Nanobody variants against a Coriobacteriales DUF2513 domain-containing protein

Target, a DUF2513 domain-containing protein from Coriobacteriales: MKRDLDLVRCILISVEKSDGPIGDAMLAKCCEDISRLAFHVELMQAHGLLTASVKRDACGDPLSLEVGGLTWEGYDYLDAIRSPQVWNRAKDAISRAVGDTSLSIVKQTCTTVATGLIMSNLGL

Starting nanobody binder, numbered sequentially along its chain: QVQLVESGGGLVQPGGSLRLSCAASGRTFSISFINWVRQPPGKGLEWVSGIDGPTDEIVYADSVEGRFTIIRDNDKKMVYLQMTSLKTEDTAVYYCAKDDPFGSSDVSGFPSEGQGTQVTVSS

This is the structural model for those sequences.
């Protein structure tokens, strides 16, 4: 199963909007497939972006999950990727240059795009 | 993967109204940025409007702001473009597209190989 960076962004935004822990029912707007959602949430926790727990049945299949909140690194990453204009330009640039990439390159690219948009909005 | 199909075009008089539809399939619709772009006769693609799934942010081109309204319905997997106060300059083939249409080379993530939908504004 490949990482879906659009799904990662949707999860981060949804967790930030919540006033407390958020479950798979609320995250269904991002992804209705509990197995796919659990895969991403567990990777994001392992990468230090959020805290979460996944409940599994006797066969090891995910039954439910809960995200407790974003970590400091989770907020920093979200801040870089939140703007859809920045996000889409960064994805286009990365896709043309390298194809798949790391979260650190995505964050750096988004920062560069955001700087360019700020300069444009100032008329410079 | 998202598949996008446009419909709802037609012939209208100046000052008229029309609603375009973009039907989506696939599992990434609700997390995608969906755009309307148009191609006027003999011209290149021109971005019209976009709506982001996760943030609900809506953006319009200056030329259509106040006249066009973009609407997303995640349950039906539809994006609409409600057009009012139509002008002859709005005559174009309208396409919906996933992701950023602003790339300096090609429209990136252009998911539709569809026909678009023709809008003709004429007396």
């Amino acid at each position: 199963m490949k990482r879906d960076l659009d799904l990662v962004r949707c999860i981060l935004i949804s967790v930030e909007k919540s006033d407390g822990p958020i479950g798979d029912a609320m995250l269904a707007k991002c992804c209705e497939d509990i197995s796919r959602l659990a895969f991403h949430v567990e990777l994001m926790q392992a990468h230090g972006l959020l805290t979460a727990s996944v409940k599994r049945d006797a066969c090891g299949d995910p039954l439910s999950l809960e995200v407790g909140g974003l970590t400091w690194e989770g907020y920093d990453y979200l801040d870089a990727i939140r703007s859809p204009q920045v996000w889409n330009r960064a994805k286009d640039a990365i896709s043309r240059a390298v194809g798949d990439t790391s979260l650190s390159i995505v964050k750096q690219t988004c920062t560069t795009v955001a700087t360019g948009l700020i300069m444009s909005n100032l008329g410079l | 993967q998202v598949q996008l199909v446009e419909s709802g075009g037609g012939l209208v008089q100046p000052g008229g109204s029309l609603r375009l539809s973009c039907a989506a399939s696939g599992r990434t619709f609700s997390i995608s940025f969906i755009n309307w772009v148009r191609q006027p006769p003999g011209k290149g693609l021109e971005w019209v409007s976009g709506i982001d799934g996760p943030t609900d942010e809506i953006v319009y081109a200056d030329s259509v702001e106040g006249r066009f309204t973009i609407i997303r319905d995640n349950d039906k997997k539809m994006v609409y473009l409600q057009m009012t106060s139509l002008k002859t300059e709005d005559t174009a083939v309208y396409y919906c597209a996933k992701d950023d249409p602003f790339g300096s080379s090609d429209v990136s993530g252009f998911p539709s190989e569809g026909q678009g939908t023709q809008v003709t504004v004429s007396s």

The structures and binding outcomes described here are all computed predictions, with no affinity measurements behind them.

1. The first round applies p.Asp52Gln to the binder, whose Asp52 forms a salt bridge with target Arg9 and rests against target Pro84. The result is a large predicted loss, and the starting sequence remains the working design. The variant has no reliable pose, plausibly because glutamine is longer and lacks the charge that pairs with arginine.

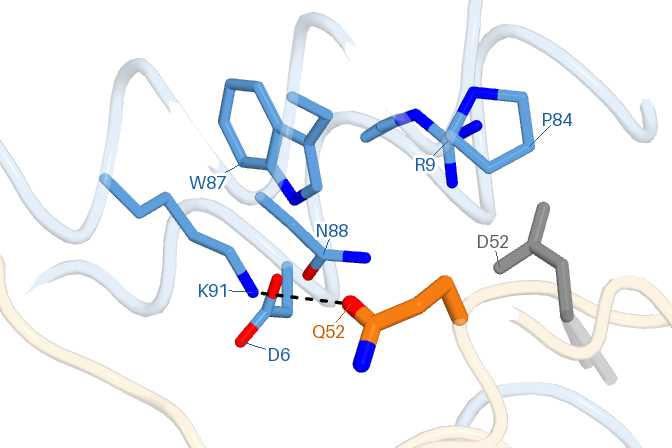
The p.Asp52Gln site, with the old side chain gray, the new one orange, and target residues including Arg9 and Pro84 blue. In every panel, a dashed line is a polar contact in that particular model; the discussion ignores those that don't recur across predictions.

2. Binder Ser105, which only grazes target Arg96, undergoes p.Ser105Arg. The mutation is predicted to be neutral and is not retained. Arg105 finds no lasting partner, suggesting that this position lies outside the main interface.

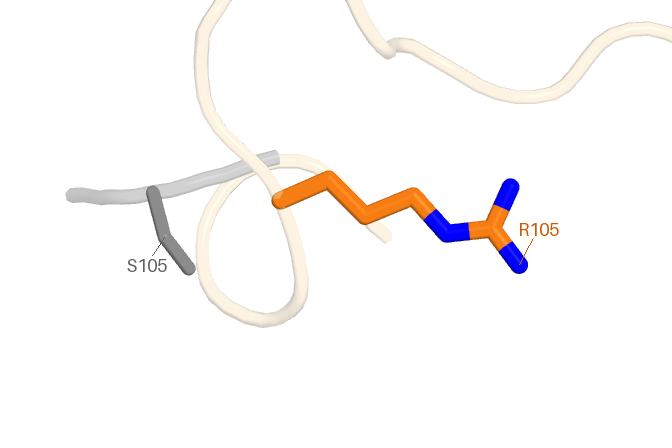
The p.Ser105Arg site, with the old binder superposed on the new pose and no target residue near enough to draw.

3. This round combines p.Phe33Leu, p.Asp52Leu and p.Asp99Thr. Binder Phe33 and Asp52 touch target Pro84, Asp52 pairs with target Arg9, and binder Asp99 bridges to target Lys91 near the like-charged target Asp6. Computed binding goes down sharply, and the set is discarded. No dependable pose emerges; removing the acidic partners of the target's basic residues is a likely cause.

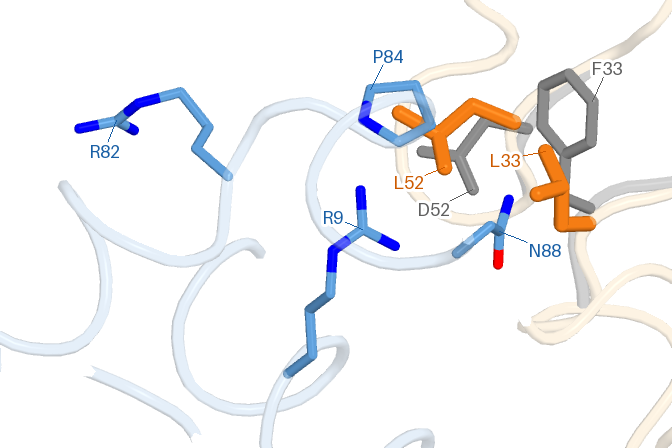
The p.Asp52Leu and p.Phe33Leu mutations, overlaid on the earlier pose, with target Arg9, Arg82, Pro84 and Asn88.

4. The mutation p.Ser108Gly replaces a binder serine that hydrogen-bonds to target Asp92. Computed binding is essentially unchanged, so the working design stands. That bond disappears, as does the packing of binder Asp100 against target Asn88, implying that neither contributes much.

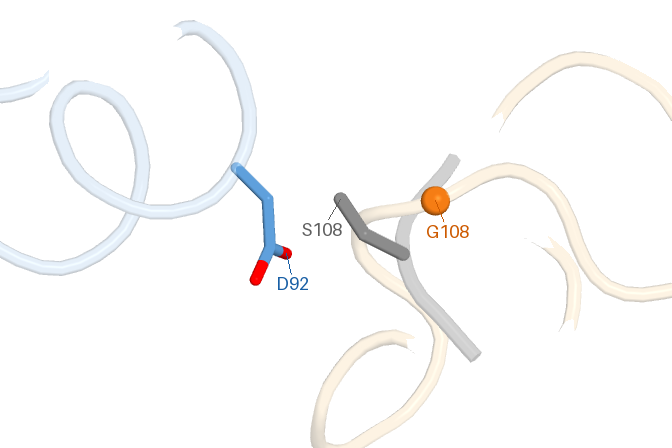
The p.Ser108Gly site beside target Asp92.

5. Here p.Arg27Leu accompanies p.Ser30Phe. Binder Arg27 lies near the similarly positive target Arg36, while binder Ser30 hydrogen-bonds to the backbone of target Lys29. The pair brings a predicted gain and enters the working design. Leu27 makes no stable contact, but Phe30 lies against target Cys10, Lys29 and Cys30. Binder Thr55 also meets target Arg82, and binder Asp56 gains a salt bridge to target Lys17. The ring probably covers a nonpolar patch, although its effect cannot be separated from relief of charge repulsion.

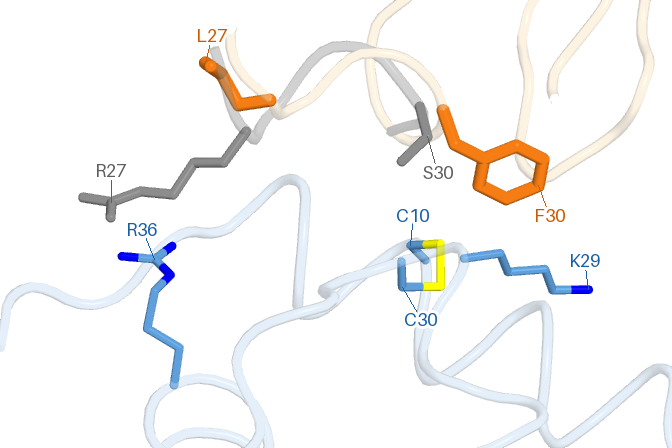
The p.Ser30Phe and p.Arg27Leu sites with target Cys10, Lys29, Cys30 and Arg36.

6. The mutations p.Phe30Leu, p.Phe33Ser and p.Asp52Pro come together. They alter the binder's ring on the cysteine patch, its ring against target Pro84 and Asn88, and its partner for target Arg9, respectively. By the model, this variant is far less likely to bind, and it is dropped. It cannot be placed with confidence, perhaps owing to lost packing, lost charge or proline's constraint on the backbone.

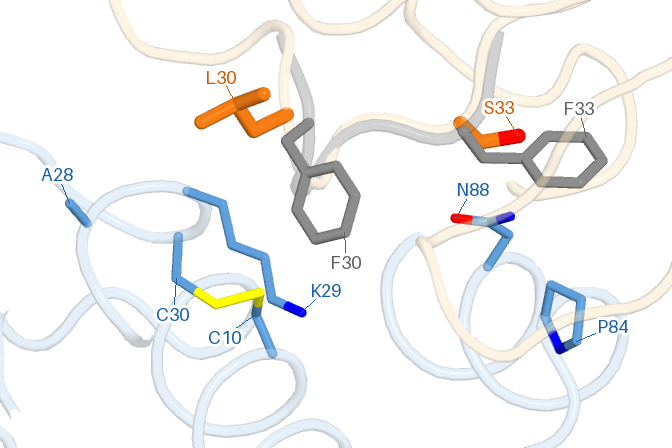
The p.Phe30Leu and p.Phe33Ser mutations, overlaid on the earlier pose, near target Cys10, Cys30, Pro84 and Asn88.

7. With p.Thr55Ile and p.Val59Ile, the binder changes a threonine resting on target Arg82 and a valine that brushes target Gln85. The pair is expected to hurt and is not kept. Ile55 touches target Ile13 and Arg82, and Ile59 settles against target Gln85, but binder Asp56 loses its salt bridge to target Lys17. The added packing apparently fails to compensate.

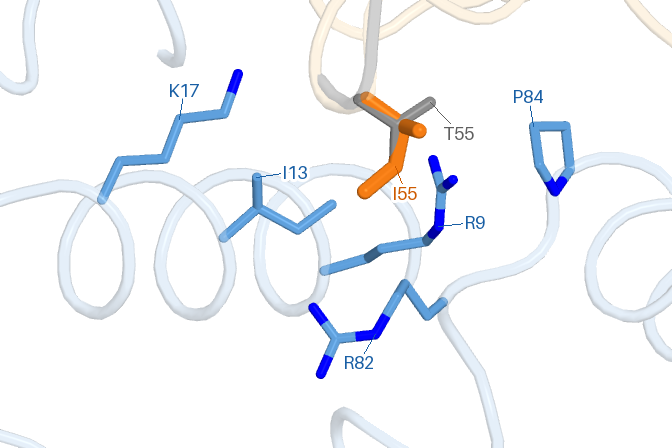
The p.Thr55Ile site with target Arg9, Ile13, Lys17, Arg82 and Pro84.

8. This round introduces p.Leu27Arg, p.Ile31Thr and p.Phe33Thr. In the binder, Leu27 has no stable partner, Ile31 contacts target Asp6, Leu7, Cys10 and Cys30, and Phe33 contacts target Pro84 and Asn88. Computed binding goes up, and all three are carried forward. Arg27 is again near target Arg36, Thr31 gives up only target Leu7, and Thr33 hydrogen-bonds to target Asn88. Binder Asp99 adds a backbone hydrogen bond with that asparagine, and binder Phe102 reaches target Pro84. A small polar residue at 33 may suit this surface, though no mutation is tested alone.

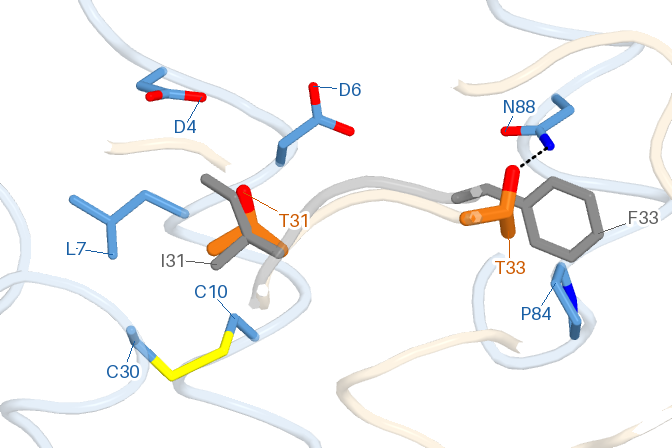
The p.Ile31Thr and p.Phe33Thr sites among target residues including Asp6, Leu7, Cys10, Pro84 and Asn88.

9. Binder Asp100, now close to the likewise negative target Asp92, undergoes p.Asp100Gly. The mutation is predicted to be beneficial and joins the working design. Gly100 takes over from binder Asp99 in forming a backbone hydrogen bond with target Asn88. Glycine probably relieves repulsion, and its flexibility may help the loop settle.

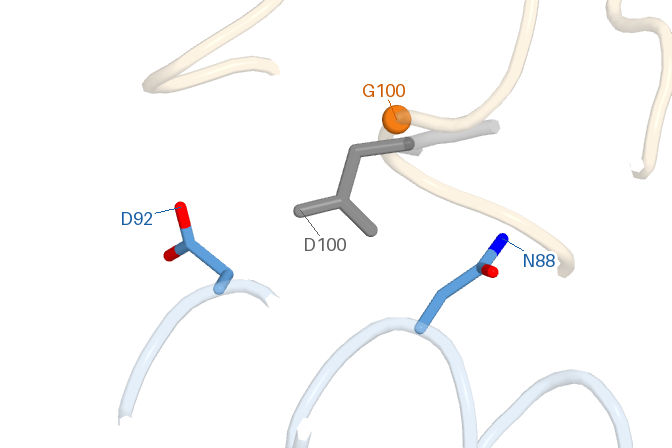
The p.Asp100Gly site with target Asn88 and Asp92.

10. Next come p.Asp52Glu, p.Asp99Asn and p.Ser104Gly. The binder's aspartates pair with target Arg9 and Lys91, respectively, and its serine skims target Arg89. A large predicted loss follows, and none is retained. Glu52 keeps the contacts of the aspartate, Asn99 holds target Lys91 by a hydrogen bond instead, and Gly104 stays marginal. Binder Thr55 gains target Pro84, while binder Gly100 loses its bond to target Asn88. The longer acid may shift the interface, and the lost charge at 99 may add to the cost.

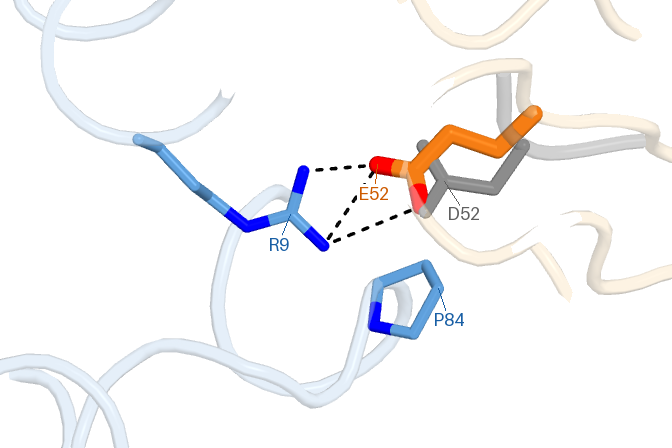
The p.Asp52Glu site with target Arg9 and Pro84.

11. The binder receives p.Thr33Ser, p.Pro54Trp and p.Thr55Asp. Its Thr33 bonds to target Asn88 and its Thr55 touches target Arg82; its Pro54 sits against target Cys10 and Ile13, with a backbone hydrogen bond to target Lys17. The combination is expected to hurt greatly and is set aside. No trustworthy pose results, possibly because tryptophan is too bulky for the space proline fills.

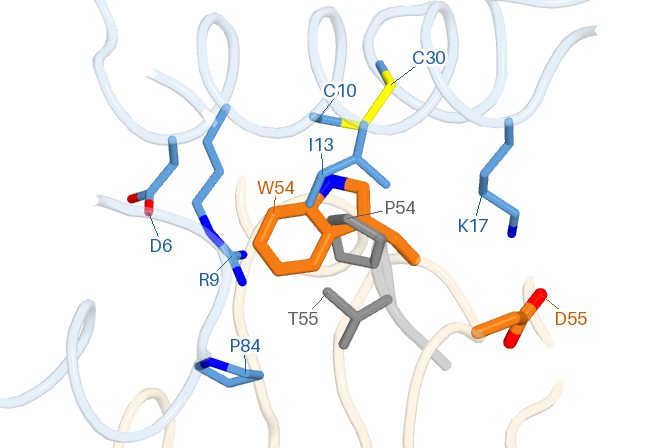
The p.Pro54Trp and p.Thr55Asp sites among target residues including Cys10, Ile13 and Lys17.

12. This round pairs p.Asp52Glu with p.Phe102Arg, changing the binder's partner for target Arg9 and its ring against target Pro84 and Gln85. Computed binding falls steeply, leaving the working design unchanged. Glu52 preserves the salt bridge, while Arg102 touches and hydrogen-bonds to target Gln85 but leaves Pro84. Binder Thr55 moves from target Arg82 to Pro84, and binder Gly100 loses its bond to target Asn88. The resemblance to round 10 suggests that glutamate is too long, although neither round isolates it.

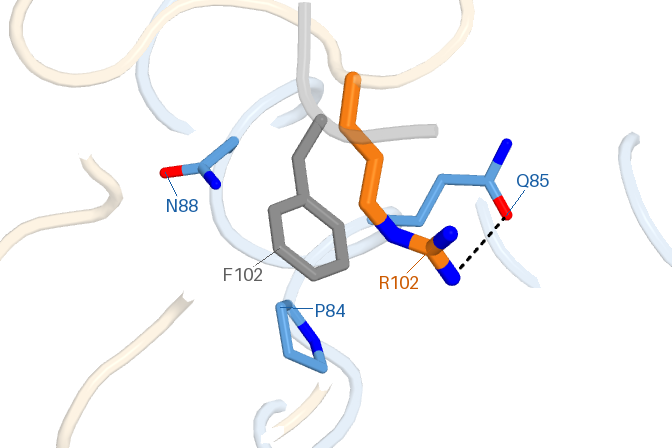
The p.Phe102Arg site with target Pro84, Gln85 and Asn88.

13. Now p.Thr55Ile is tested alone, replacing the binder threonine that lies against target Arg82. It is predicted to be deleterious and is not adopted. Ile55 contacts target Ile13 and Pro84 instead, while binder Asp56, Glu57 and Phe102 lose their contacts with target Lys17, Pro84 and Gln85, respectively. As in round 7, the larger, nonpolar side chain seems to gain packing at its neighbours' expense.

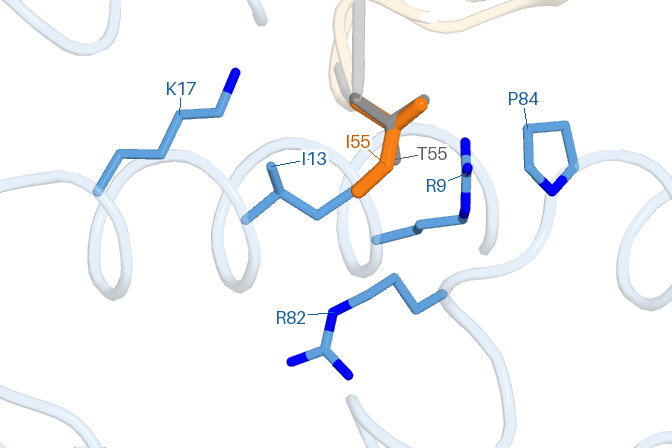
The p.Thr55Ile site among target residues including Ile13, Lys17, Arg82 and Pro84.

14. The mutations are p.Thr31Ser, p.Pro54Glu and p.Asp56Glu. Binder Thr31 touches target Asp6, Cys10 and Cys30, binder Pro54 meets target Cys10, Ile13 and Lys17, and binder Asp56 pairs with that lysine. The model makes the variant much less likely to bind, and it is rejected. Its placement is uncertain, but a charge on the largely nonpolar surface beneath Pro54 could be costly.

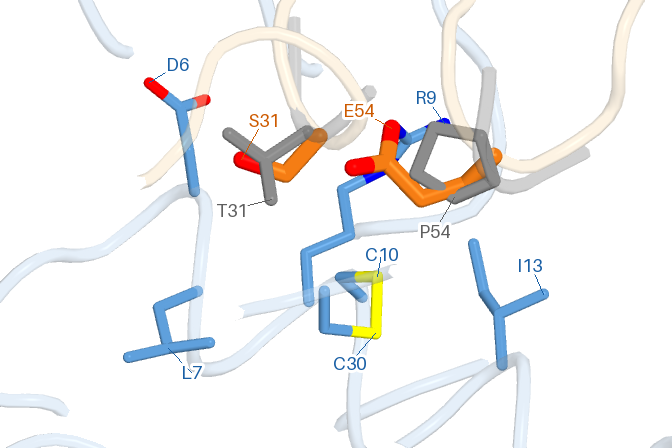
The p.Pro54Glu and p.Thr31Ser sites among target residues including Asp6, Cys10, Ile13 and Cys30.

15. Together, p.Phe30Leu, p.Asp52Asn and p.Phe102Ile alter the binder residues facing the target's cysteine patch, Arg9 and Pro84–Gln85 segment, respectively. The predicted loss is large, so the working design stays. No convincing pose is found. Asparagine approximates aspartate's size without its charge, which may explain the result, though the missing rings could also matter.

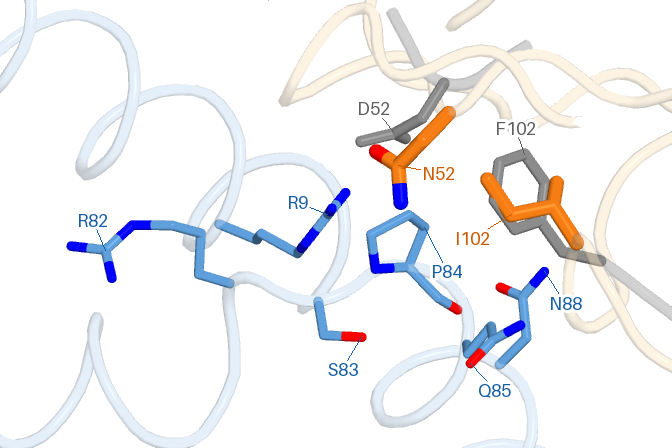
The p.Phe102Ile and p.Asp52Asn mutations, overlaid on the earlier pose, near target Arg9, Pro84 and Gln85.

16. The set p.Asp52Tyr, p.Glu57Phe and p.Phe102Ala replaces binder residues that all touch target Pro84, with Asp52 also engaging target Arg9 and Phe102 target Gln85. It is predicted to be strongly deleterious and is discarded. The model settles on no clear pose; the new rings may crowd a site that has also lost its salt bridge.

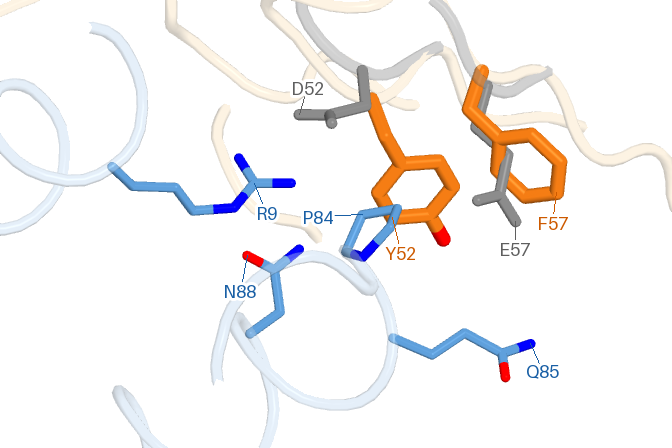
The p.Glu57Phe and p.Asp52Tyr mutations, overlaid on the earlier pose, with target Arg9, Pro84, Gln85 and Asn88.

17. This round combines p.Phe30Ser, p.Gly100Leu and p.Gly109Asp. In the binder, Phe30 covers the cysteine patch, Gly100 bonds to target Asn88, and Gly109 lightly touches target Arg96. Computed binding goes down, and the set is not kept. Ser30 hydrogen-bonds to the backbone of target Lys29, and Leu100 only grazes target Asn88. Asp109 gains a salt bridge to target Arg96 and binder Pro101 meets target Arg89, but these additions apparently do not repay the lost ring and bond to Asn88.

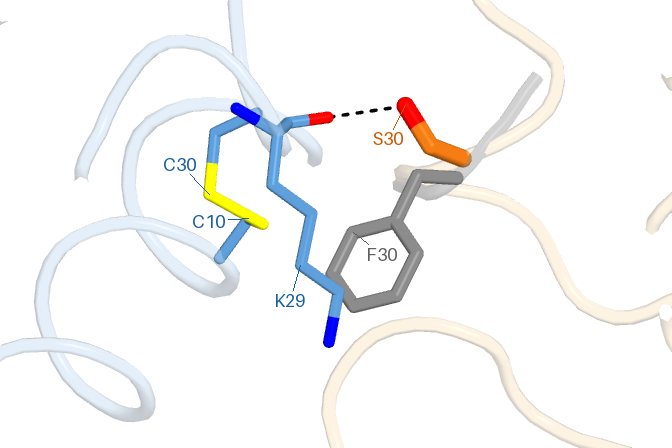
The p.Phe30Ser site with target Cys10, Lys29 and Cys30.

The best design overall comes from round 9. It carries p.Ser30Phe, p.Ile31Thr, p.Phe33Thr and p.Asp100Gly, with a confidently modelled interface and a large predicted gain over the start.

Final sequence: QVQLVESGGGLVQPGGSLRLSCAASGRTFFTSTINWVRQPPGKGLEWVSGIDGPTDEIVYADSVEGRFTIIRDNDKKMVYLQMTSLKTEDTAVYYCAKDGPFGSSDVSGFPSEGQGTQVTVSS

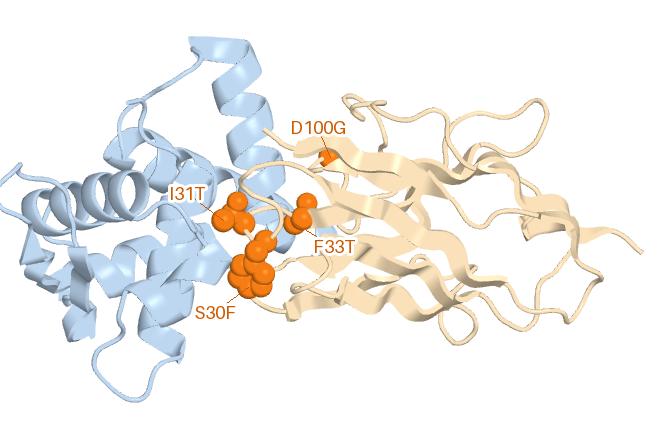
The whole final complex, with the target pale blue, the binder pale orange, and side chains that differ from the start as orange spheres.

Against this target, the predictions most consistently favor aspartate at binder position 52, paired with target Arg9 beside Pro84. Every variant replacing it, even with glutamate, shows a large predicted loss, although only glutamine is tested alone. The favored design also pairs binder Asp56 and Asp99 with target Lys17 and Lys91.

For packing, the predictions favor an aromatic ring at binder position 30 over target Cys10 and Cys30, a compact proline at 54 against target Cys10 and Ile13, and phenylalanine at 102 against target Pro84 and Gln85. Small polar threonines suit binder positions 31 and 33, the latter bonding to target Asn88. These preferences are inferred from combined mutations, whereas single mutations support threonine over isoleucine at 55 and glycine over aspartate at 100.

The predictions disfavor an acid at binder position 100 near target Asp92, extra packing that costs the salt bridge to target Lys17, and probably bulk or charge at binder position 54. The changes tried at peripheral binder positions 105 and 108 make little predicted difference.